The target is a TfoX N-terminal domain-containing protein from Alphaproteobacteria.

Target sequence: MSHDTPPNAVSAKTNPVQLFLQNVFVSDPRVTTPAYRSARFGSNGFKIGGKVFAMEWQGALAVKLPAQRVCDLAVKGTGTPLQMGNRRMKEWLVTEDQATWPALAMEARDHMILLHGSC

Starting nanobody, numbered sequentially along its chain: QVQLVESGGGLVRTGGSLRLSCAASGSGFSYYYMKWYRQAPGLQREWIATIFSNGFTMYASSVEGRFTGSRENEETVYLYLNNLEPEDTAVYYCEVGDSRRGRDYWGQGTQVTVSS

Structure prediction before any mutation:
Amino acid sequence: MSHDTPPNAVSAKTNPVQLFLQNVFVSDPRVTTPAYRSARFGSNGFKIGGKVFAMEWQGALAVKLPAQRVCDLAVKGTGTPLQMGNRRMKEWLVTEDQATWPALAMEARDHMILLHGSC
Amino acid sequence: QVQLVESGGGLVRTGGSLRLSCAASGSGFSYYYMKWYRQAPGLQREWIATIFSNGFTMYASSVEGRFTGSRENEETVYLYLNNLEPEDTAVYYCEVGDSRRGRDYWGQGTQVTVSS
Repeated sequence: MSHDTPPNAVSAKTNPVQLFLQNVFVSDPRVTTPAYRSARFGSNGFKIGGKVFAMEWQGALAVKLPAQRVCDLAVKGTGTPLQMGNRRMKEWLVTEDQATWPALAMEARDHMILLHGSC
Repeated sequence: QVQLVESGGGLVRTGGSLRLSCAASGSGFSYYYMKWYRQAPGLQREWIATIFSNGFTMYASSVEGRFTGSRENEETVYLYLNNLEPEDTAVYYCEVGDSRRGRDYWGQGTQVTVSS
């Protein structure tokens, strides 16, 4: 019988992005929090209308934004487009800079609400 | 429009503690997050903490474990500075952020000076 609940899975050092996203969006009824324990891309993502707008990616915050916005942010050095093998995901920005996380996560939520999640 | 007033700075010895306050008026704080920054002479400003309207806080690694942010009410946040070191000497500023972007710094800040 599995009894493993690894303590470091809850640690801020182990998954600070997930903790951040949970706390920022805990009170937003339009946001669906992820289910645990899936290996698929975006399964750990926070969703509006079934579409992922923010997630943890390799220890960093990944947010979904219009491709031009991602490009503009990358030029400024705020983050980089998400790289999945040889494929650049043009609508995903990745950043480890925690100072930028609140503004970027809320921008991504609002972008997704405009497109998909507003009632 | 939002008005921000920082206070609580002062002179303290190494290992000492201070409590900084940021009071905001003219806005619904429950829809914002507040950030603390600091700037020493000749250096770039440094983000040190973000306090969300629900009380959740984030810290730069340079101050994590020593500084604690808290929300007092709709308009006021505190930053508790513990185990202060000379390198913590700076002017401390707060900034209100909306859902998409931060705002410019307000006022003169509050000076924190840590002596050896």

All structures and effects on binding are computed predictions, not measurements.

Problem: The first mutant is G97Y/G102R, replacing two glycines in the binder's CDR3 that make no steady target contact. What do larger side chains do here?

Solution: The pair is predicted to strengthen binding and becomes the working design. Y97 still has no steady contact, and R102 only grazes target D110. These contacts hardly explain the gain, and neither swap can be credited alone.

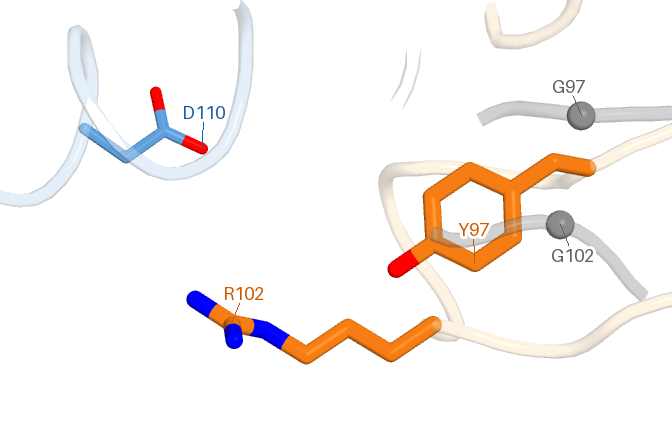
G97Y/G102R near target D110, the old binder overlaid on the new pose, with old side chains gray, new ones orange and target residues blue. Throughout, dashed lines are the polar contacts of just the one model drawn; the discussion ignores those that don't recur across predictions.

Problem: Binder Y33 in CDR1 rests against target P102 and M106, and binder F56 in CDR2 against target L19, F20 and N23. How does Y33P/F56W fare?

Solution: The modelled interface deteriorates sharply, and the binder cannot be placed reliably. Proline may distort CDR1, or tryptophan may crowd its site, but their effects cannot be separated.

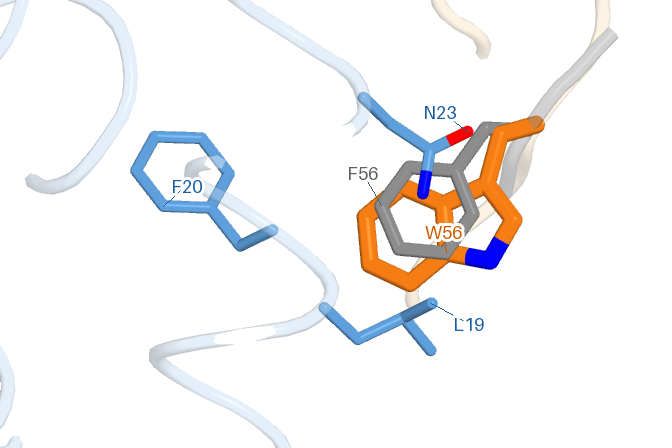
F56W overlaid on the earlier pose, with target L19, F20 and N23.

Problem: F52, in CDR2, sits against target F20, V24 and P102. What happens when F52Y adds a hydroxyl?

Solution: The swap is expected to hurt, and the pose becomes uncertain. These nonpolar neighbours probably offer a buried hydroxyl nothing to replace its hydrogen bonds with water.

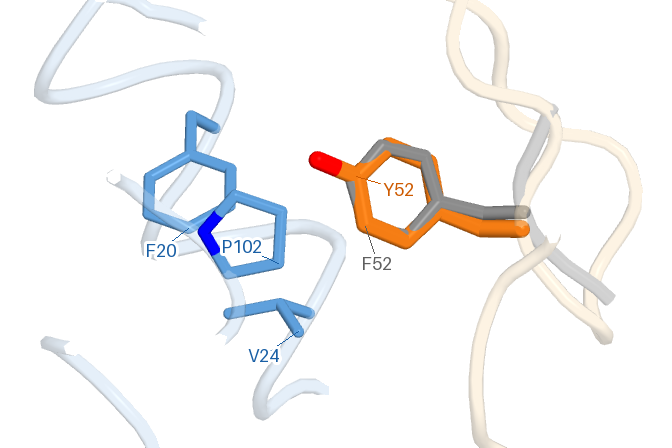
F52Y among target F20, V24 and P102.

Problem: CDR2 residue T50 just brushes target P102. What is the effect of T50V?

Solution: It is predicted to be strongly deleterious, with no dependable binding geometry. Valine is about the size of threonine, so the lost hydroxyl may have supported the binder's own structure. The faint target contact does not explain the drop.

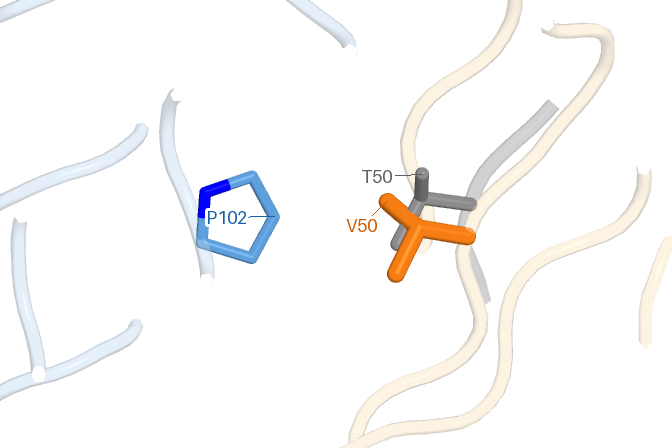
T50V beside target P102.

Problem: F56N puts a small amide where the binder's ring meets target L19, F20 and N23. How does the interface respond?

Solution: Binding is predicted to weaken greatly, and no convincing pose emerges. Asparagine is probably too small and polar to cover the target's leucine and phenylalanine.

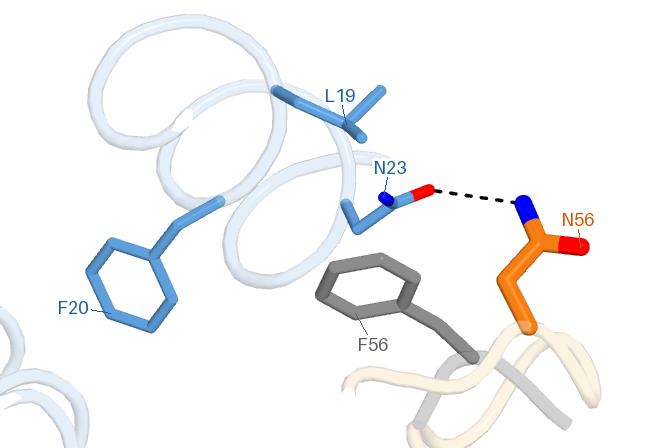
F56N with target L19, F20 and N23.

Problem: In the working design, CDR1 residue K35 hydrogen-bonds to the backbone of target A99. What follows from K35L?

Solution: The modelled interface improves, and the swap is kept. L35 loses the hydrogen bond and only lightly touches target A99. Partly burying a charged lysine may have cost more than that bond repaid.

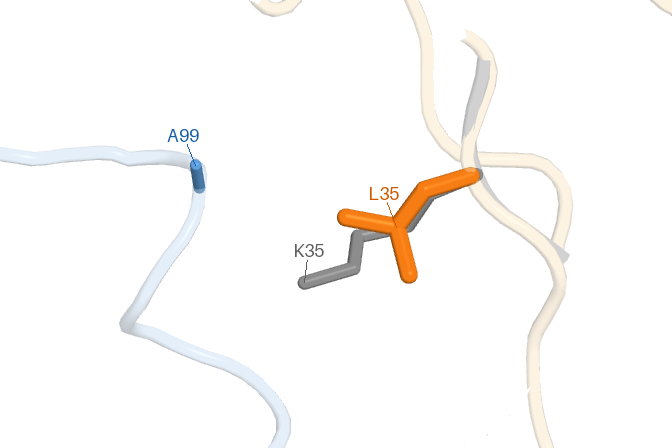
K35L next to target A99.

Problem: G28, in CDR1, has no lasting contact with the target. Does G28S matter?

Solution: It is expected to hurt badly, leaving the binder's placement unresolved. Contacts give no explanation, though the loop may need a backbone shape that glycine adopts more easily than serine.

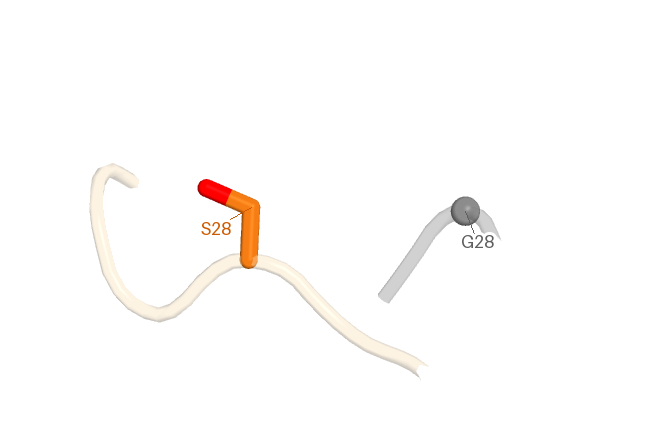
G28S overlaid on the earlier pose, with no target residue close enough to draw.

Problem: Binder Y32, in CDR1, now hydrogen-bonds to the backbone of target V24 and leans on V24 and M106. Binder M58, in CDR2, touches target F20 and Q98. What does Y32V/M58H do?

Solution: This mutant is predicted to weaken binding severely and has no reliable pose. Losing the tyrosine's contacts, replacing a flexible nonpolar chain with a polar ring, or both could be responsible.

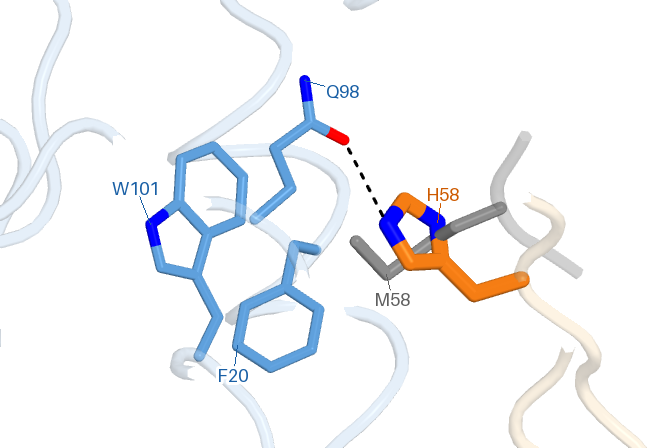
M58H with target F20, Q98 and W101.

Problem: F56Y adds a hydroxyl to the binder ring lying against target L19, F20 and N23. What is the prediction?

Solution: The modelled interface deteriorates greatly, and the pose is in doubt. Together with F56N, this suggests that the site favors a fully nonpolar ring of phenylalanine's size.

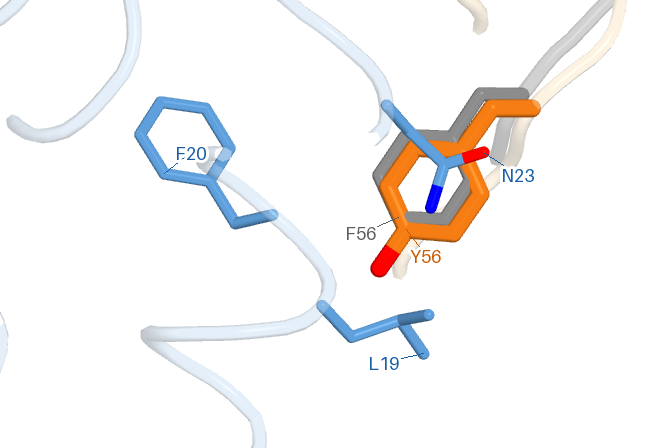
F56Y beside target L19, F20 and N23.

Problem: Binder Y33 lies against target P102 and M106. What comes of removing its hydroxyl with Y33F?

Solution: The swap is predicted to be highly deleterious, and the complex loses its well-defined arrangement. The hydroxyl seems to matter, although the packing contacts alone do not show why.

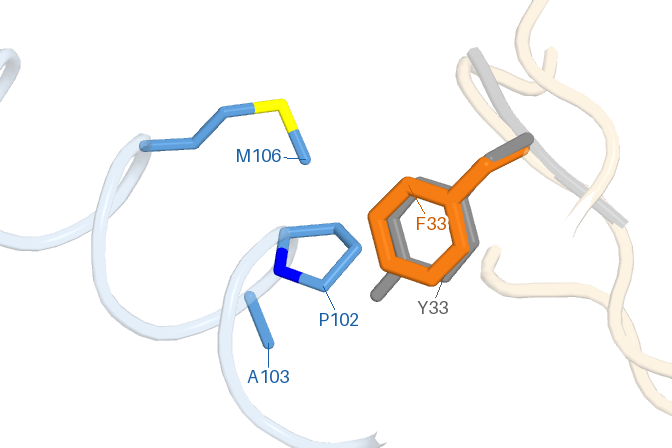
Y33F overlaid on the earlier pose, with target P102, A103 and M106.

Problem: Y32D replaces the binder tyrosine that bonds to the backbone of target V24 and touches V24 and M106. How does an acid fare there?

Solution: Predicted binding weakens sharply, with no trustworthy pose. Aspartate probably cannot reproduce the hydrogen bond, and it would bring a charge close to nonpolar side chains.

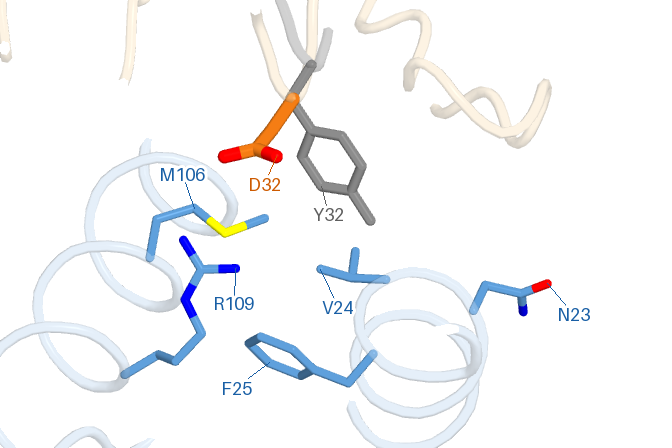
Y32D with target N23, V24, F25, M106 and R109.

Problem: What does Y32V do alone, replacing that same partner of target V24 and M106 while binder M58 stays intact?

Solution: It is expected to hurt greatly, again leaving the pose unsettled, so the earlier loss need not have depended on M58H. Hydrophobicity seems insufficient without tyrosine's reach and hydrogen bond.

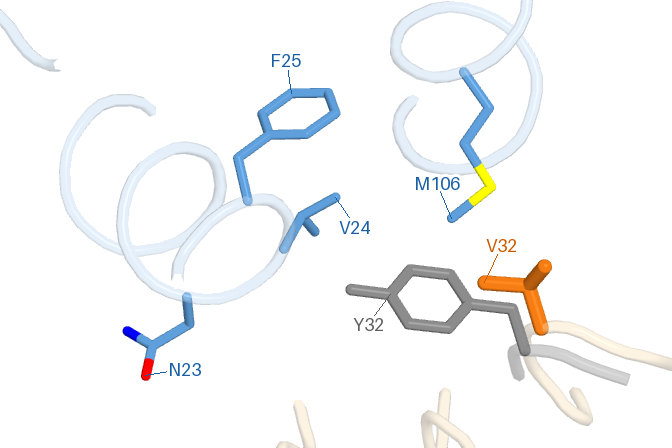
Y32V with target N23, V24, F25 and M106.

Problem: Y33N trades the binder ring on target P102 and M106 for a short polar side chain. Which way does the prediction go?

Solution: The modelled interface deteriorates steeply, and no clear docking position remains. Asparagine can form hydrogen bonds but probably lacks the length and packing surface needed here.

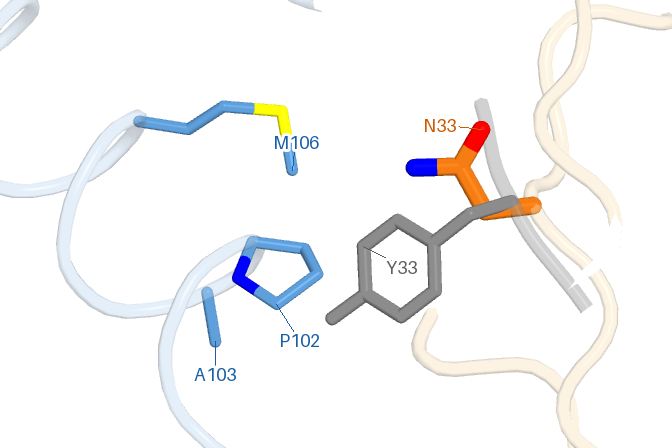
Y33N overlaid on the earlier pose, with target P102, A103 and M106.

Problem: S30, in CDR1, makes no steady target contact. What does the negative charge of S30D bring?

Solution: It is predicted to be beneficial and joins the working design. D30 makes no steady contact either, but binder Y97 now settles against target A103. The effect may be indirect, through a shift in how the loops sit.

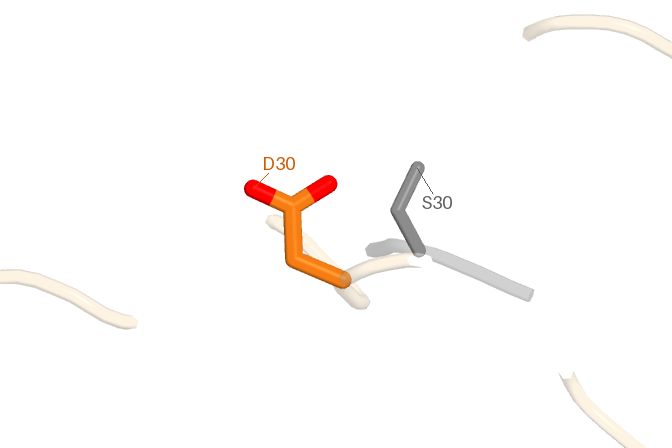
S30D, with no target residue near enough to show.

Problem: Neighbouring binder residue Y31 also lacks a consistent target partner. How does Y31L compare?

Solution: This swap is expected to help and is carried forward. L31 finds no steady partner, so direct contacts do not account for the gain.

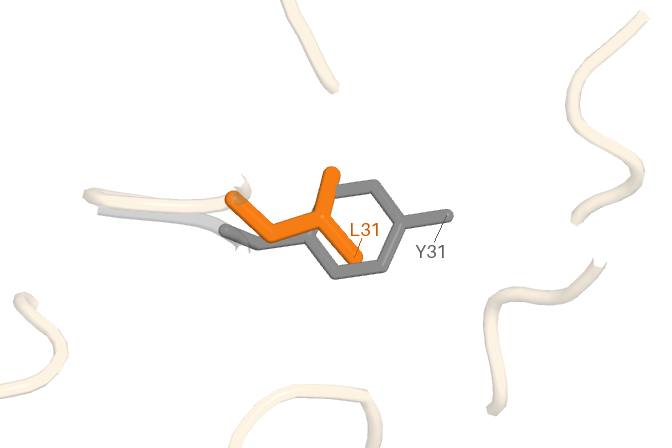
Y31L, with no target residue within drawing range.

Problem: In the updated working design, Y33 touches target P102 and M106 and also hydrogen-bonds to the backbone of target A103. What does Y33F do in this setting?

Solution: Binding is again predicted to weaken greatly. This time the pose holds, with F33 against target P102, A103 and M106, and binder R102 newly touching target E107. The ring still packs but the hydrogen bond is gone, pointing to the hydroxyl as the important feature.

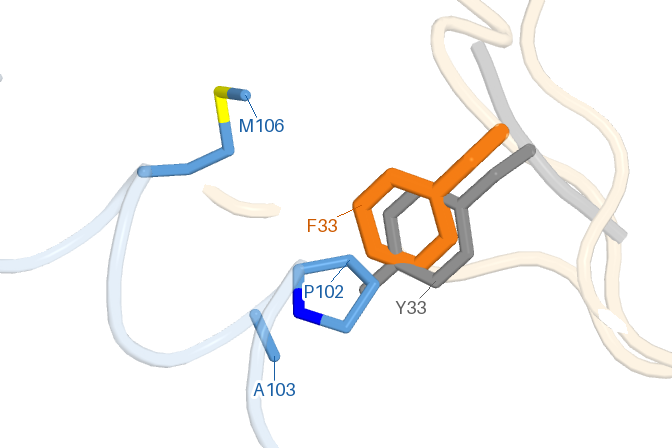
Y33F with target P102, A103 and M106.

Problem: Y33G removes the binder's side chain at the position contacting target P102, M106 and the A103 backbone. What results?

Solution: The mutant is predicted to be severely deleterious and cannot be docked with confidence. Glycine supplies neither ring nor hydroxyl, and the swaps here collectively suggest that both are needed.

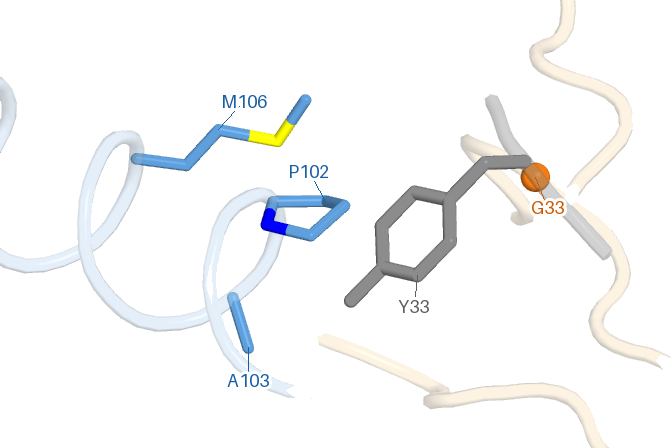
Y33G overlaid on the earlier pose, with target P102, A103 and M106.

Problem: Y97, in CDR3, rests on target A103. What does the larger ring of Y97W do?

Solution: The modelled interface deteriorates, so tyrosine stays. W97 keeps no steady target contact, perhaps because the bulkier indole cannot fit the same space.

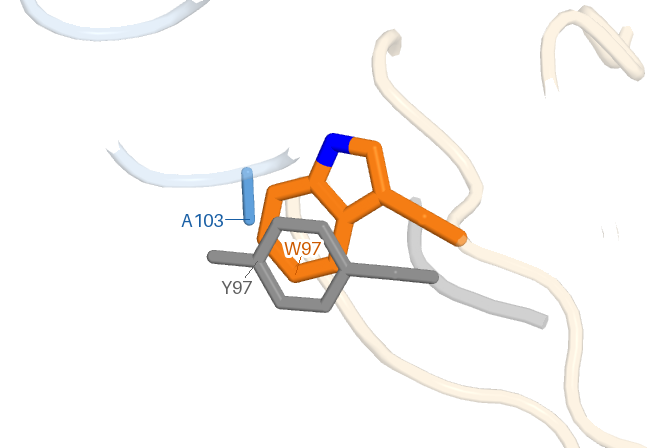
Y97W near target A103.

The best design overall carries S30D/Y31L/K35L/G97Y/G102R. Its interface is modelled with confidence and is greatly improved over the start.

Final sequence: QVQLVESGGGLVRTGGSLRLSCAASGSGFDLYYMLWYRQAPGLQREWIATIFSNGFTMYASSVEGRFTGSRENEETVYLYLNNLEPEDTAVYYCEVYDSRRRRDYWGQGTQVTVSS

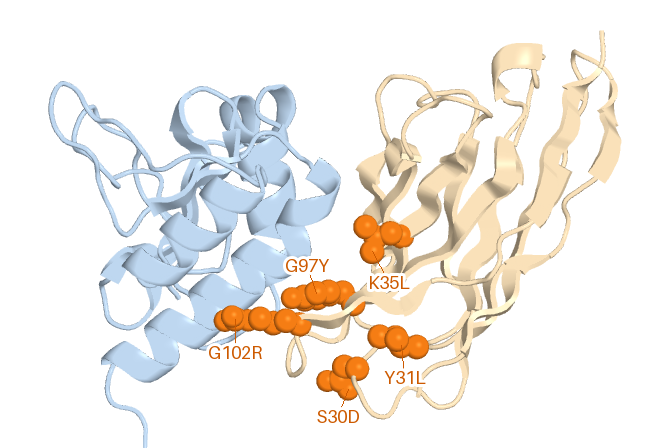
The whole final complex, with the target pale blue, the binder pale orange and side chains that differ from the start as orange spheres.

For this target, the predictions favor a binder that covers the largely nonpolar helical surface around target L19, F20, V24, P102 and M106 with aromatic rings, secured by hydrogen bonds to the target's backbone. Tyrosine is preferred at binder positions 32 and 33, where it packs and bonds to target V24 and A103, respectively. Phenylalanine is preferred at binder positions 52 and 56, where even an added hydroxyl is expected to hurt.

Around this core, the predictions favor leucine over lysine at binder position 35, beside target A99, and tyrosine over tryptophan at 97, on target A103. Binder W47 covers target Q98 and A99, binder N54 bonds to the backbone of target N23, and binder M58 meets target F20, Q98 and W101. Binder R102 forms a salt bridge with target E107 while lying against the like-charged target R69. None of these last four was changed alone, so their individual worth remains open.

The predictions argue against shrinking the core aromatics or exchanging tyrosine and phenylalanine among them. They also favor keeping binder G28 and T50, and choosing D30 and L31, although all four make little or no contact with the target.